# A nanobody at a helix and two loops of ribosomal protein bL9

A serine sits near the end of a helix, offering a small polar group between a greasy helical face and the aromatic rings of neighbouring loops. It marks the site studied here on large ribosomal subunit protein bL9 from the Patescibacteria group. The binder is a nanobody. Every structure and outcome described comes from computation, not experiment.

Target sequence: MKVILMADVKDLGKEGEIIEVSDGHARNFLFPQNLAVAATADSLKKKSEKEAALTRKEHKEMSIAGDLAASLEGFELVIQEKVSDGGVLYAAVTGKTIADALKKEGYKIDTEWVELAHALKEPGECTVCISLPHGFEAEIKVIIEPK

Starting nanobody: QVQLQESGGGLVQAGGSLRLSCAASERLLNIFAMGWFRQGPGKEREFAAAILWASGYTYYADSVKGRFTISRDNDKNTVYLQMNSLKPDDTAVYYCAAQRGTRKDFPTEPSEYQYWGQGTQVTVSS

Predicted structure:
């Protein structure tokens, strides 16, 4: 009989796979342990509906991330900070600083998405990558001006 | 700064159609989504429809789904709302809005939008 696996089963397959097994194996092992259900018209329809729902959610998430990347791409973010006589910022510009400044501009992004290996300690201009979900990226231009 | 201007409002008989337009005064640089909100007499401003600017992905309130269609023309920096099968309950001031970006799945809250038009009146008579 055909069954839908409800969990990963060693030597049979992964959760969600439709496999053929002996009737005895299904009834005496798989069904009692909730490792599989019979592949009936109803269970196959439910599986298909669940898969379609996950696909719609993933497509929505990718569209949102892609549109956010497009909105961010090439954005010029001006940050004004006090500078010492030695040309060093009194307050270094961090990923959190950049995320907070983006929030003031209307962007609601996670601080962890800002790729910044070292805090910025001097006035100037640099390109900063924002790593978004689903492999999307945007590059913004961060302009640090003396205050 | 982005400025939004609505047009296309007016008086229409129930069952009729109107097409609203919203043009940006300059460029829609760095915009994530545009949408339409409406405020009926004595009611709070409510979501009607939104479109993600780059992808064209659309969102609708349940009350307008199947009757209203949002679209955009990137070259003209314009968003449209085609309203069909209009009902007296659709009478409201319709506002165009734009936002830069959000982590949320669905940009349906007025507080998530930074730029607003002045509104255009739509009146549906029975």
């Amino acid at each position: 009989m055909k069954v839908i696996l409800m969990a990963d089963v060693k030597d049979l397959g992964k959760e969600g796979e439709i496999i053929e097994v002996s009737d005895g194996h299904a009834r005496n092992f798989l069904f009692p342990q909730n490792l599989a259900v019979a592949a009936t018209a109803d269970s196959l329809k439910k599986k298909s509906e669940k898969e379609a729902a996950l696909t719609r959610k993933e497509h929505k998430e990718m569209s949102i991330a892609g549109d956010l990347a497009a909105s961010l791409e090439g954005f010029e973010l001006v940050i004004q900070e006090k500078v010492s006589d030695g040309g060093v910022l009194y307050a270094a510009v961090t990923g959190k600083t950049i995320a907070d400044a983006l929030k003031k501009e209307g962007y609601k992004i996670d601080t962890e998405w800002v790729e910044l290996a070292h805090a910025l300690k001097e006035p100037g201009e640099c390109t900063v990558c924002i790593s978004l979900p689903h492999g999307f990226e945007a590059e913004i231009k961060v302009i640090i001006e003396p205050k | 700064q982005v400025q939004l201007q609505e047009s296309g409002g007016g008086l229409v008989q129930a069952g009729g159609s109107l097409r609203l337009s919203c043009a940006a005064s300059e460029r829609l640089l760095n915009i994530f989504a545009m949408g339409w909100f409406r405020q009926g007499p004595g009611k709070e401003r409510e979501f009607a429809a939104a479109i993600l600017w780059a992808s064209g992905y659309t969102y609708y309130a349940d009350s307008v789904k199947g009757r209203f269609t949002i679209s955009r023309d990137n070259d003209k920096n314009t968003v449209y709302l085609q309203m069909n099968s209009l009902k007296p309950d659709d009478t409201a001031v319709y506002y165009c809005a734009a936002q830069r970006g959000t982590r949320k799945d669905f940009p349906t809250e007025p507080s998530e939008y930074q730029y607003w038009g002045q509104g255009t009146q739509v009146t549906v008579s029975s």

Numbering runs sequentially along each chain, following no antibody scheme. In the starting model, the target's serine, Ser71, hydrogen-bonds to the backbones of binder Asn30 in CDR1 and Arg100 in CDR3. CDR2 meets target Asp67 on the helix, while CDR3 pairs with the backbone of target Lys108 in a loop. Each variant is compared with the working design, the best so far.

## R100D

Should the binder carry R100D in CDR3, its predicted affinity falls steeply. Binder Arg100 lies against target Phe75, Gly106 and Tyr107 and hydrogen-bonds to the backbone of target Glu105. With aspartate, the model finds no reliable placement for the nanobody. A short, negative side chain probably cannot replace arginine's reach or its hydrogen-bond donors. The starting design stays.

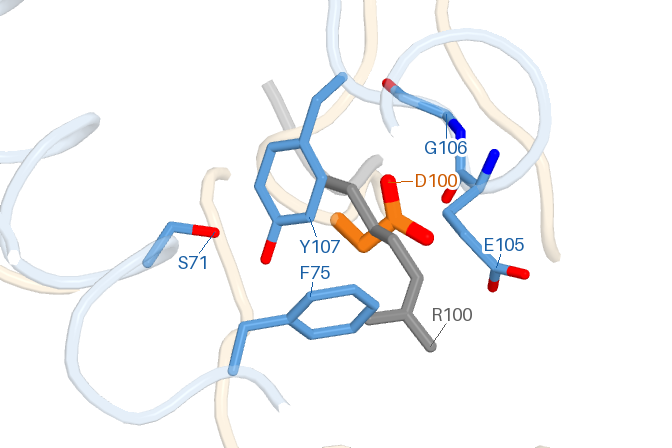
R100D laid onto the earlier design's pose, with the old side chain gray, the new one orange, and target Ser71, Phe75, Glu105, Gly106 and Tyr107 blue. Dashes in these pictures mark polar contacts in a single prediction; some don't hold up in repeat predictions, and the text doesn't count them.

## N30H and R103P

The variant with N30H and R103P is predicted to be affinity-enhancing. In CDR1, His30 keeps asparagine's hydrogen bonds to target Ser71 and Tyr107, gives up the one to Glu73, and rests against Gly74 as well as Phe75. A flat, polar ring plausibly suits this loop.

In CDR3, Pro103 still touches target Lys108 and Trp113, but loses arginine's contact with Ile109 and salt bridge to Asp110. The backbone bond to Lys108 also goes, consistent with proline's lack of an amide hydrogen. Elsewhere, binder Asp105 gains a salt bridge to target Lys60, and binder Phe106 settles on target Ile64. Neither edit can be credited alone, and both enter the working design.

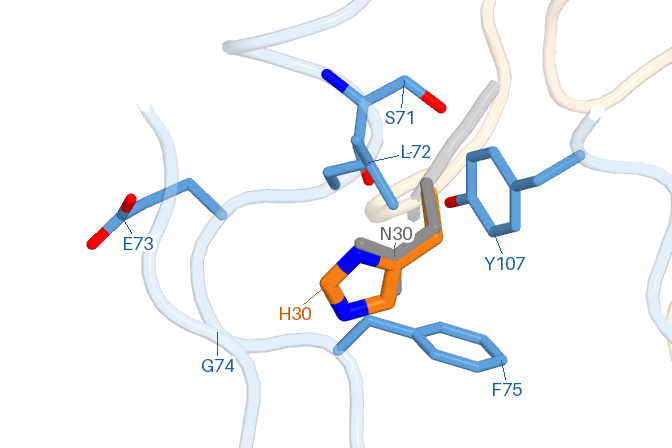
N30H beside target Ser71, Glu73, Gly74, Phe75 and Tyr107.

## T102I

For T102I, the computed consequence is that binding worsens. In CDR3, Thr102 only grazes target Ile64, Leu68 and Lys108. Isoleucine fits against Ile64 and Leu68, and binder Arg100 gains a salt bridge to target Glu105. However, backbone hydrogen bonds from binder Arg100 to target Ser71 and from binder Gly101 to target Lys108 disappear, as does binder Pro103's contact with that lysine. In this proline-containing loop, the extra hydrophobic contact seems to cost backbone alignment. The variant is set aside.

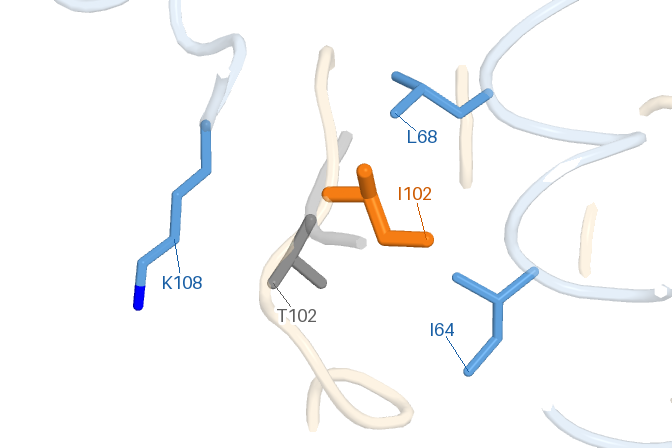
T102I with target Ile64, Leu68 and Lys108.

## S55P and R100K

Should the binder carry S55P and R100K, its affinity is expected to drop sharply. No dependable complex emerges. In CDR2, Ser55 hydrogen-bonds to target Asp67 through both backbone and hydroxyl, and proline has neither donor. Lysine at binder position 100 keeps the charge but lacks arginine's flat guanidinium group. Either loss could matter, and neither edit is kept.

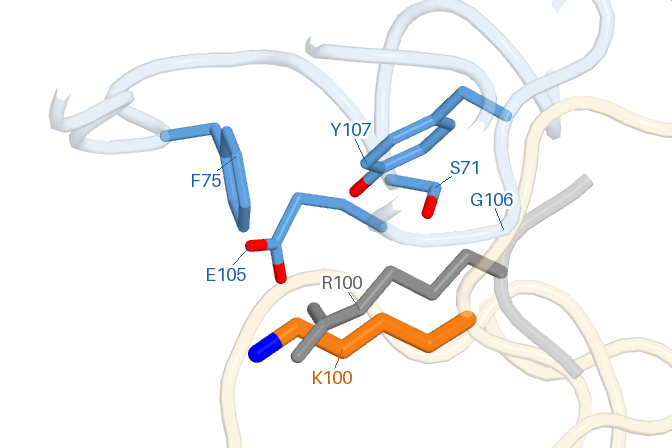
R100K laid onto the earlier design's pose, near target Ser71, Phe75, Glu105 and Tyr107.

## F32G and F106H

The variant with F32G and F106H is modelled as strongly affinity-lowering. Phe32 in CDR1 covers target Ile64, Asp67 and Leu68, while Phe106 in CDR3 covers target Lys60 and Ile64. Glycine removes one ring and histidine makes the other smaller and more polar. The binder can no longer be placed with confidence, perhaps because the helix loses its hydrophobic cover. The working design is unchanged.

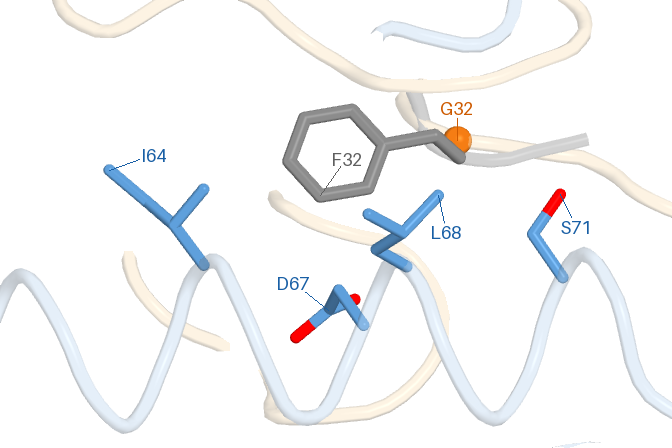
F32G facing target Ile64, Asp67, Leu68 and Ser71.

## T102I and P103A

When T102I comes with P103A, predicted binding improves. Binder Ile102 now leans on target Lys108, which threonine only brushed. Binder Ala103 gives up proline's packing on that lysine, keeps the contact with target Trp113, and restores the backbone hydrogen bond to Lys108.

This variant differs from the earlier T102I variant only at position 103, so alanine is favored over proline when isoleucine precedes it. Its free amide hydrogen is a likely reason. Whether isoleucine itself helps remains unresolved. Both edits are carried forward.

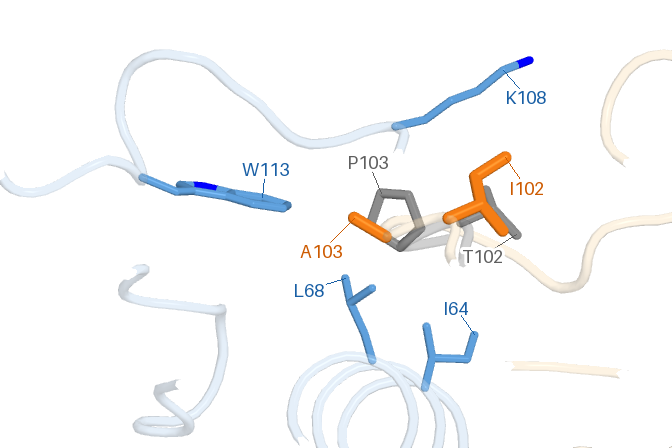
T102I and P103A with target Ile64, Leu68, Lys108 and Trp113.

## F32L and A103G

Should the binder carry F32L and A103G, its modelled affinity falls a long way. Binder Leu32 retains target Asp67 and Leu68 but loses phenylalanine's contact with Ile64. Binder Gly103 no longer rests on target Trp113, and both it and binder Gly101 lose their backbone bonds to target Lys108.

New contacts from binder Leu52 and Ile102 to target Ile64, and a salt bridge from binder Glu112 to target Lys108, do not compensate. A smaller hydrophobic side chain and a more flexible loop may each contribute. Both edits are dropped.

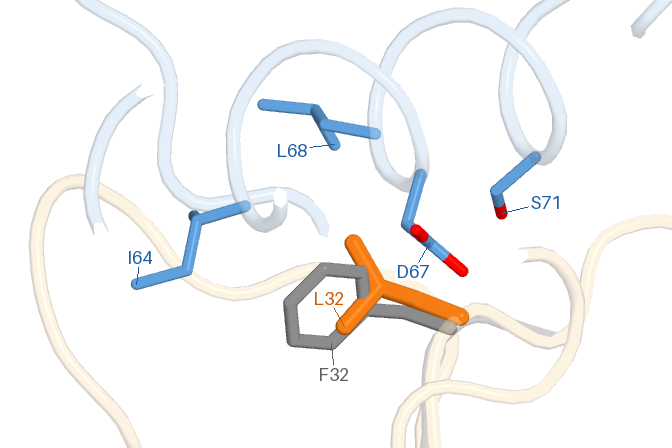
F32L beside target Ile64, Asp67, Leu68 and Ser71.

## I31M

Variant I31M is predicted to be affinity-lowering. The backbone of Ile31 in CDR1 hydrogen-bonds to target Ser71, whereas methionine scarcely meets it. Binder Ala103 also loses its backbone bond to target Lys108. Isoleucine, branched close to the main chain, may hold CDR1 in a shape that flexible methionine does not. Ile31 stays.

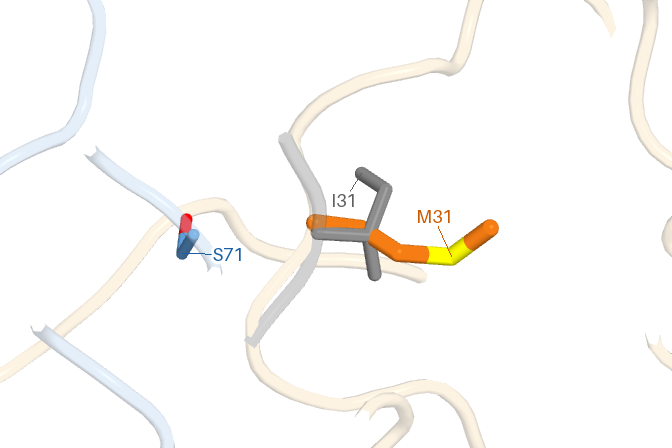
I31M next to target Ser71.

## H30I and R100E

With H30I and R100E, computed binding worsens greatly. The model offers no trustworthy arrangement of the partners. Isoleucine cannot make the side-chain hydrogen bond from binder His30 to the backbone of target Ser71. Glutamate reverses the charge at binder position 100, close to target Glu105. The result echoes R100D, although the two edits cannot be separated here. Neither is retained.

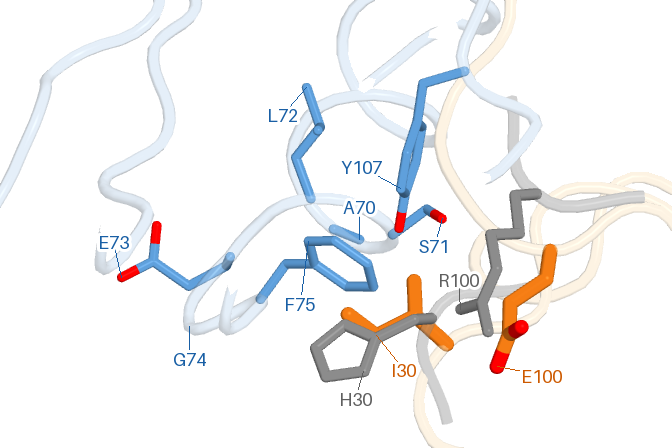
H30I and R100E laid onto the earlier design's pose, with target Ser71, Gly74, Phe75 and Tyr107.

## R100K and K104W

Should the binder carry R100K and K104W, both in CDR3, its predicted affinity declines severely. Binder Lys100 only skims target Phe75, Glu105 and Gly106, without arginine's hydrogen bonds. Binder position 104 hardly reaches target Ile64 as either lysine or tryptophan.

Binder Leu52, Ala54 and Ile102 gain contacts on the helix, but backbone bonds are lost from binder His30 to target Ser71 and from binder Gly101 and Ala103 to target Lys108. Positive charge alone seems insufficient at position 100, though the tryptophan may share the blame. The working design stands.

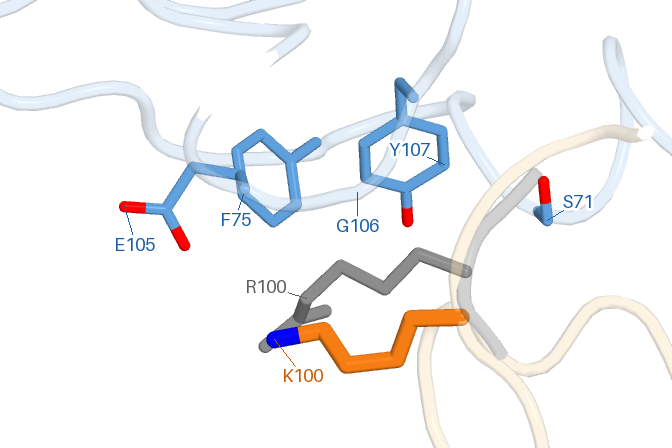
R100K among target Ser71, Phe75, Glu105, Gly106 and Tyr107.

## H30N and F32L

The variant with H30N and F32L is computed to be strongly affinity-lowering. Its placement is too uncertain for contacts to explain the result. CDR1 loses both the histidine ring on target Gly74 and Phe75 and the phenyl ring on the helix, which may leave too little surface to seat it. Neither edit goes forward.

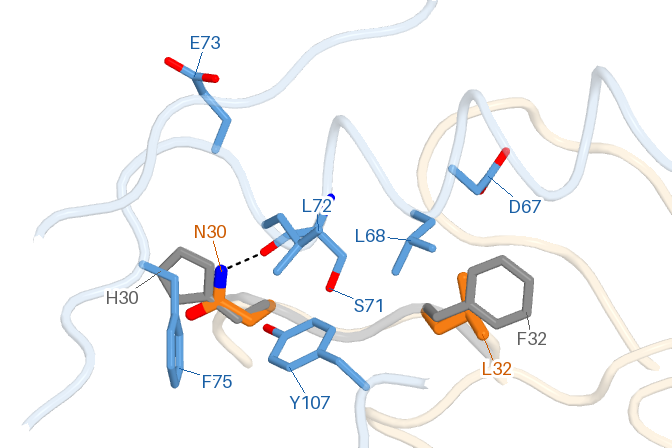
H30N and F32L with target Asp67, Leu68, Ser71, Phe75 and Tyr107.

## F32W and F106T

Should the binder carry F32W and F106T, its affinity is expected to fall markedly. Again no convincing complex forms. Both binder phenylalanines touch target Ile64 in the working design. Tryptophan may be too bulky at position 32, and threonine too short and polar at 106. Both phenylalanines stay.

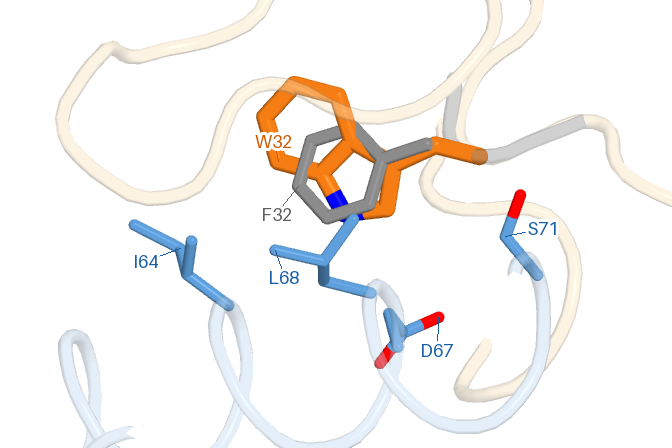
F32W facing target Ile64, Asp67, Leu68 and Ser71.

## R100N

Variant R100N is modelled as severely affinity-lowering. Binder Asn100 loses arginine's hydrogen bonds and makes only glancing contact with target Glu105 and Gly106. The loss spreads along CDR3: Gly101 gives up its bond to target Lys108, Phe106 leaves target Ile64, and Gln114 leaves target Gly106. Binder Leu52 and Ala54 gain helix contacts without making up the difference.

Because asparagine is neutral, charge repulsion cannot explain every setback at this position. Arginine's length and hydrogen-bonding geometry probably matter together, and it is retained.

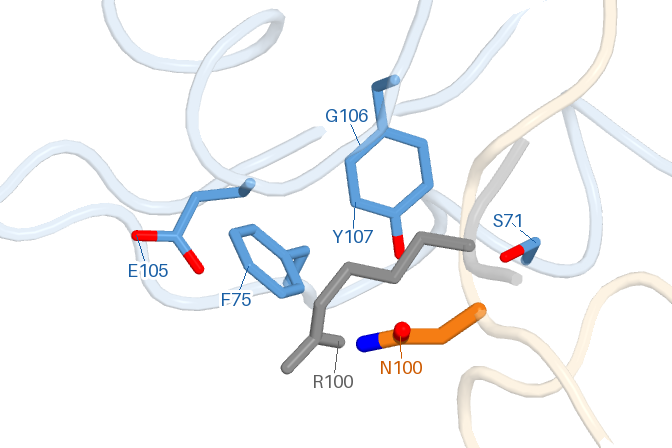
R100N near target Ser71, Phe75, Glu105, Gly106 and Tyr107.

## H30N and I102F

For H30N with I102F, the predicted consequence is much weaker binding. Binder Asn30 still touches target Ser71 and Phe75 but leaves Gly74, and its backbone bonds to target Tyr107 instead of Ser71. Binder Phe102 rests on target Lys108, as isoleucine did.

Binder Arg100 gains a salt bridge to target Glu105 while losing its hydrogen bonds to that residue's backbone and to target Ser71, along with its contact on target Gly106. As with T102I alone, this salt bridge appears a poor exchange for backbone bonding. Both edits are discarded.

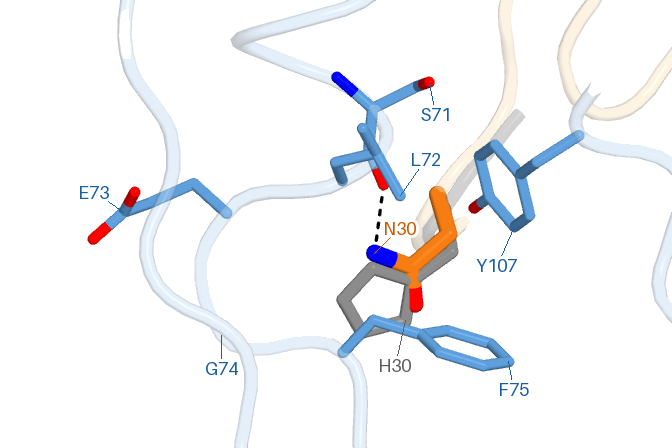
H30N beside target Ser71, Gly74, Phe75 and Tyr107.

## M34L

Should the binder carry M34L in CDR1, its predicted affinity rises. Neither methionine nor leucine makes a lasting contact with the target, so contacts do not explain the gain. This position usually points into the nanobody core, where leucine might steady the base of CDR1. The edit joins the working design.

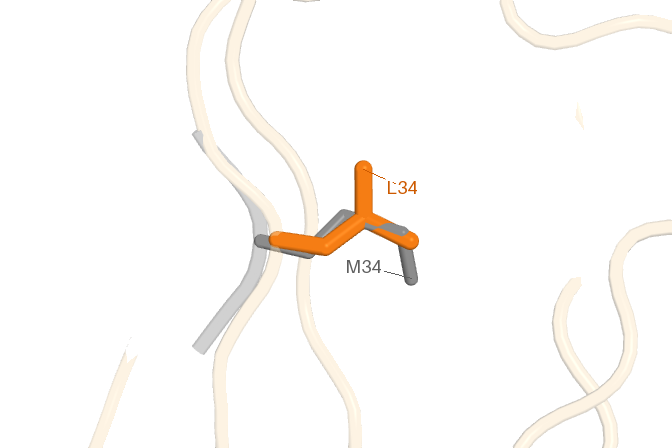
M34L, with no target residue close enough to be drawn.

## The resulting design

The best design carries N30H, M34L, T102I and R103A relative to the start. It is predicted to bind far better than the starting nanobody, with moderate confidence in the modelled interface.

Final sequence: QVQLQESGGGLVQAGGSLRLSCAASERLLHIFALGWFRQGPGKEREFAAAILWASGYTYYADSVKGRFTISRDNDKNTVYLQMNSLKPDDTAVYYCAAQRGIAKDFPTEPSEYQYWGQGTQVTVSS

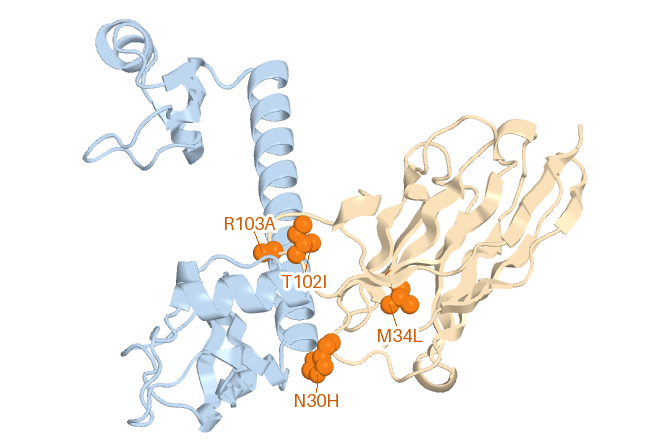
The whole final complex, with the target pale blue, the binder pale orange, and side chains that differ from the start as orange spheres.

## What this target wants from a binder

The predictions favor arginine at binder position 100, reaching across target Gly106 and Tyr107 to the backbone of Glu105. Every variant replacing it fares far worse. On the helix, they favor binder Phe32 and Phe106 around target Ile64, binder Ser55 bonding to target Asp67, and binder Asp105 opposite target Lys60. The first three are tested only in paired edits, and the last rests on its modelled contact alone.

They also favor side chains that preserve backbone hydrogen bonds to target Ser71 and Lys108. In CDR1, that means a polar ring at 30 and branched isoleucine at 31, with leucine at 34 away from the interface. In CDR3, it means alanine at 103 alongside Ile102.

The models argue against shortening Arg100 or reversing its charge, resizing the phenylalanines, and placing proline or glycine after Ile102. New packing or an extra salt bridge deserves caution when it comes at the cost of binder Gly101's backbone pairing or the hydrogen bonds to target Ser71.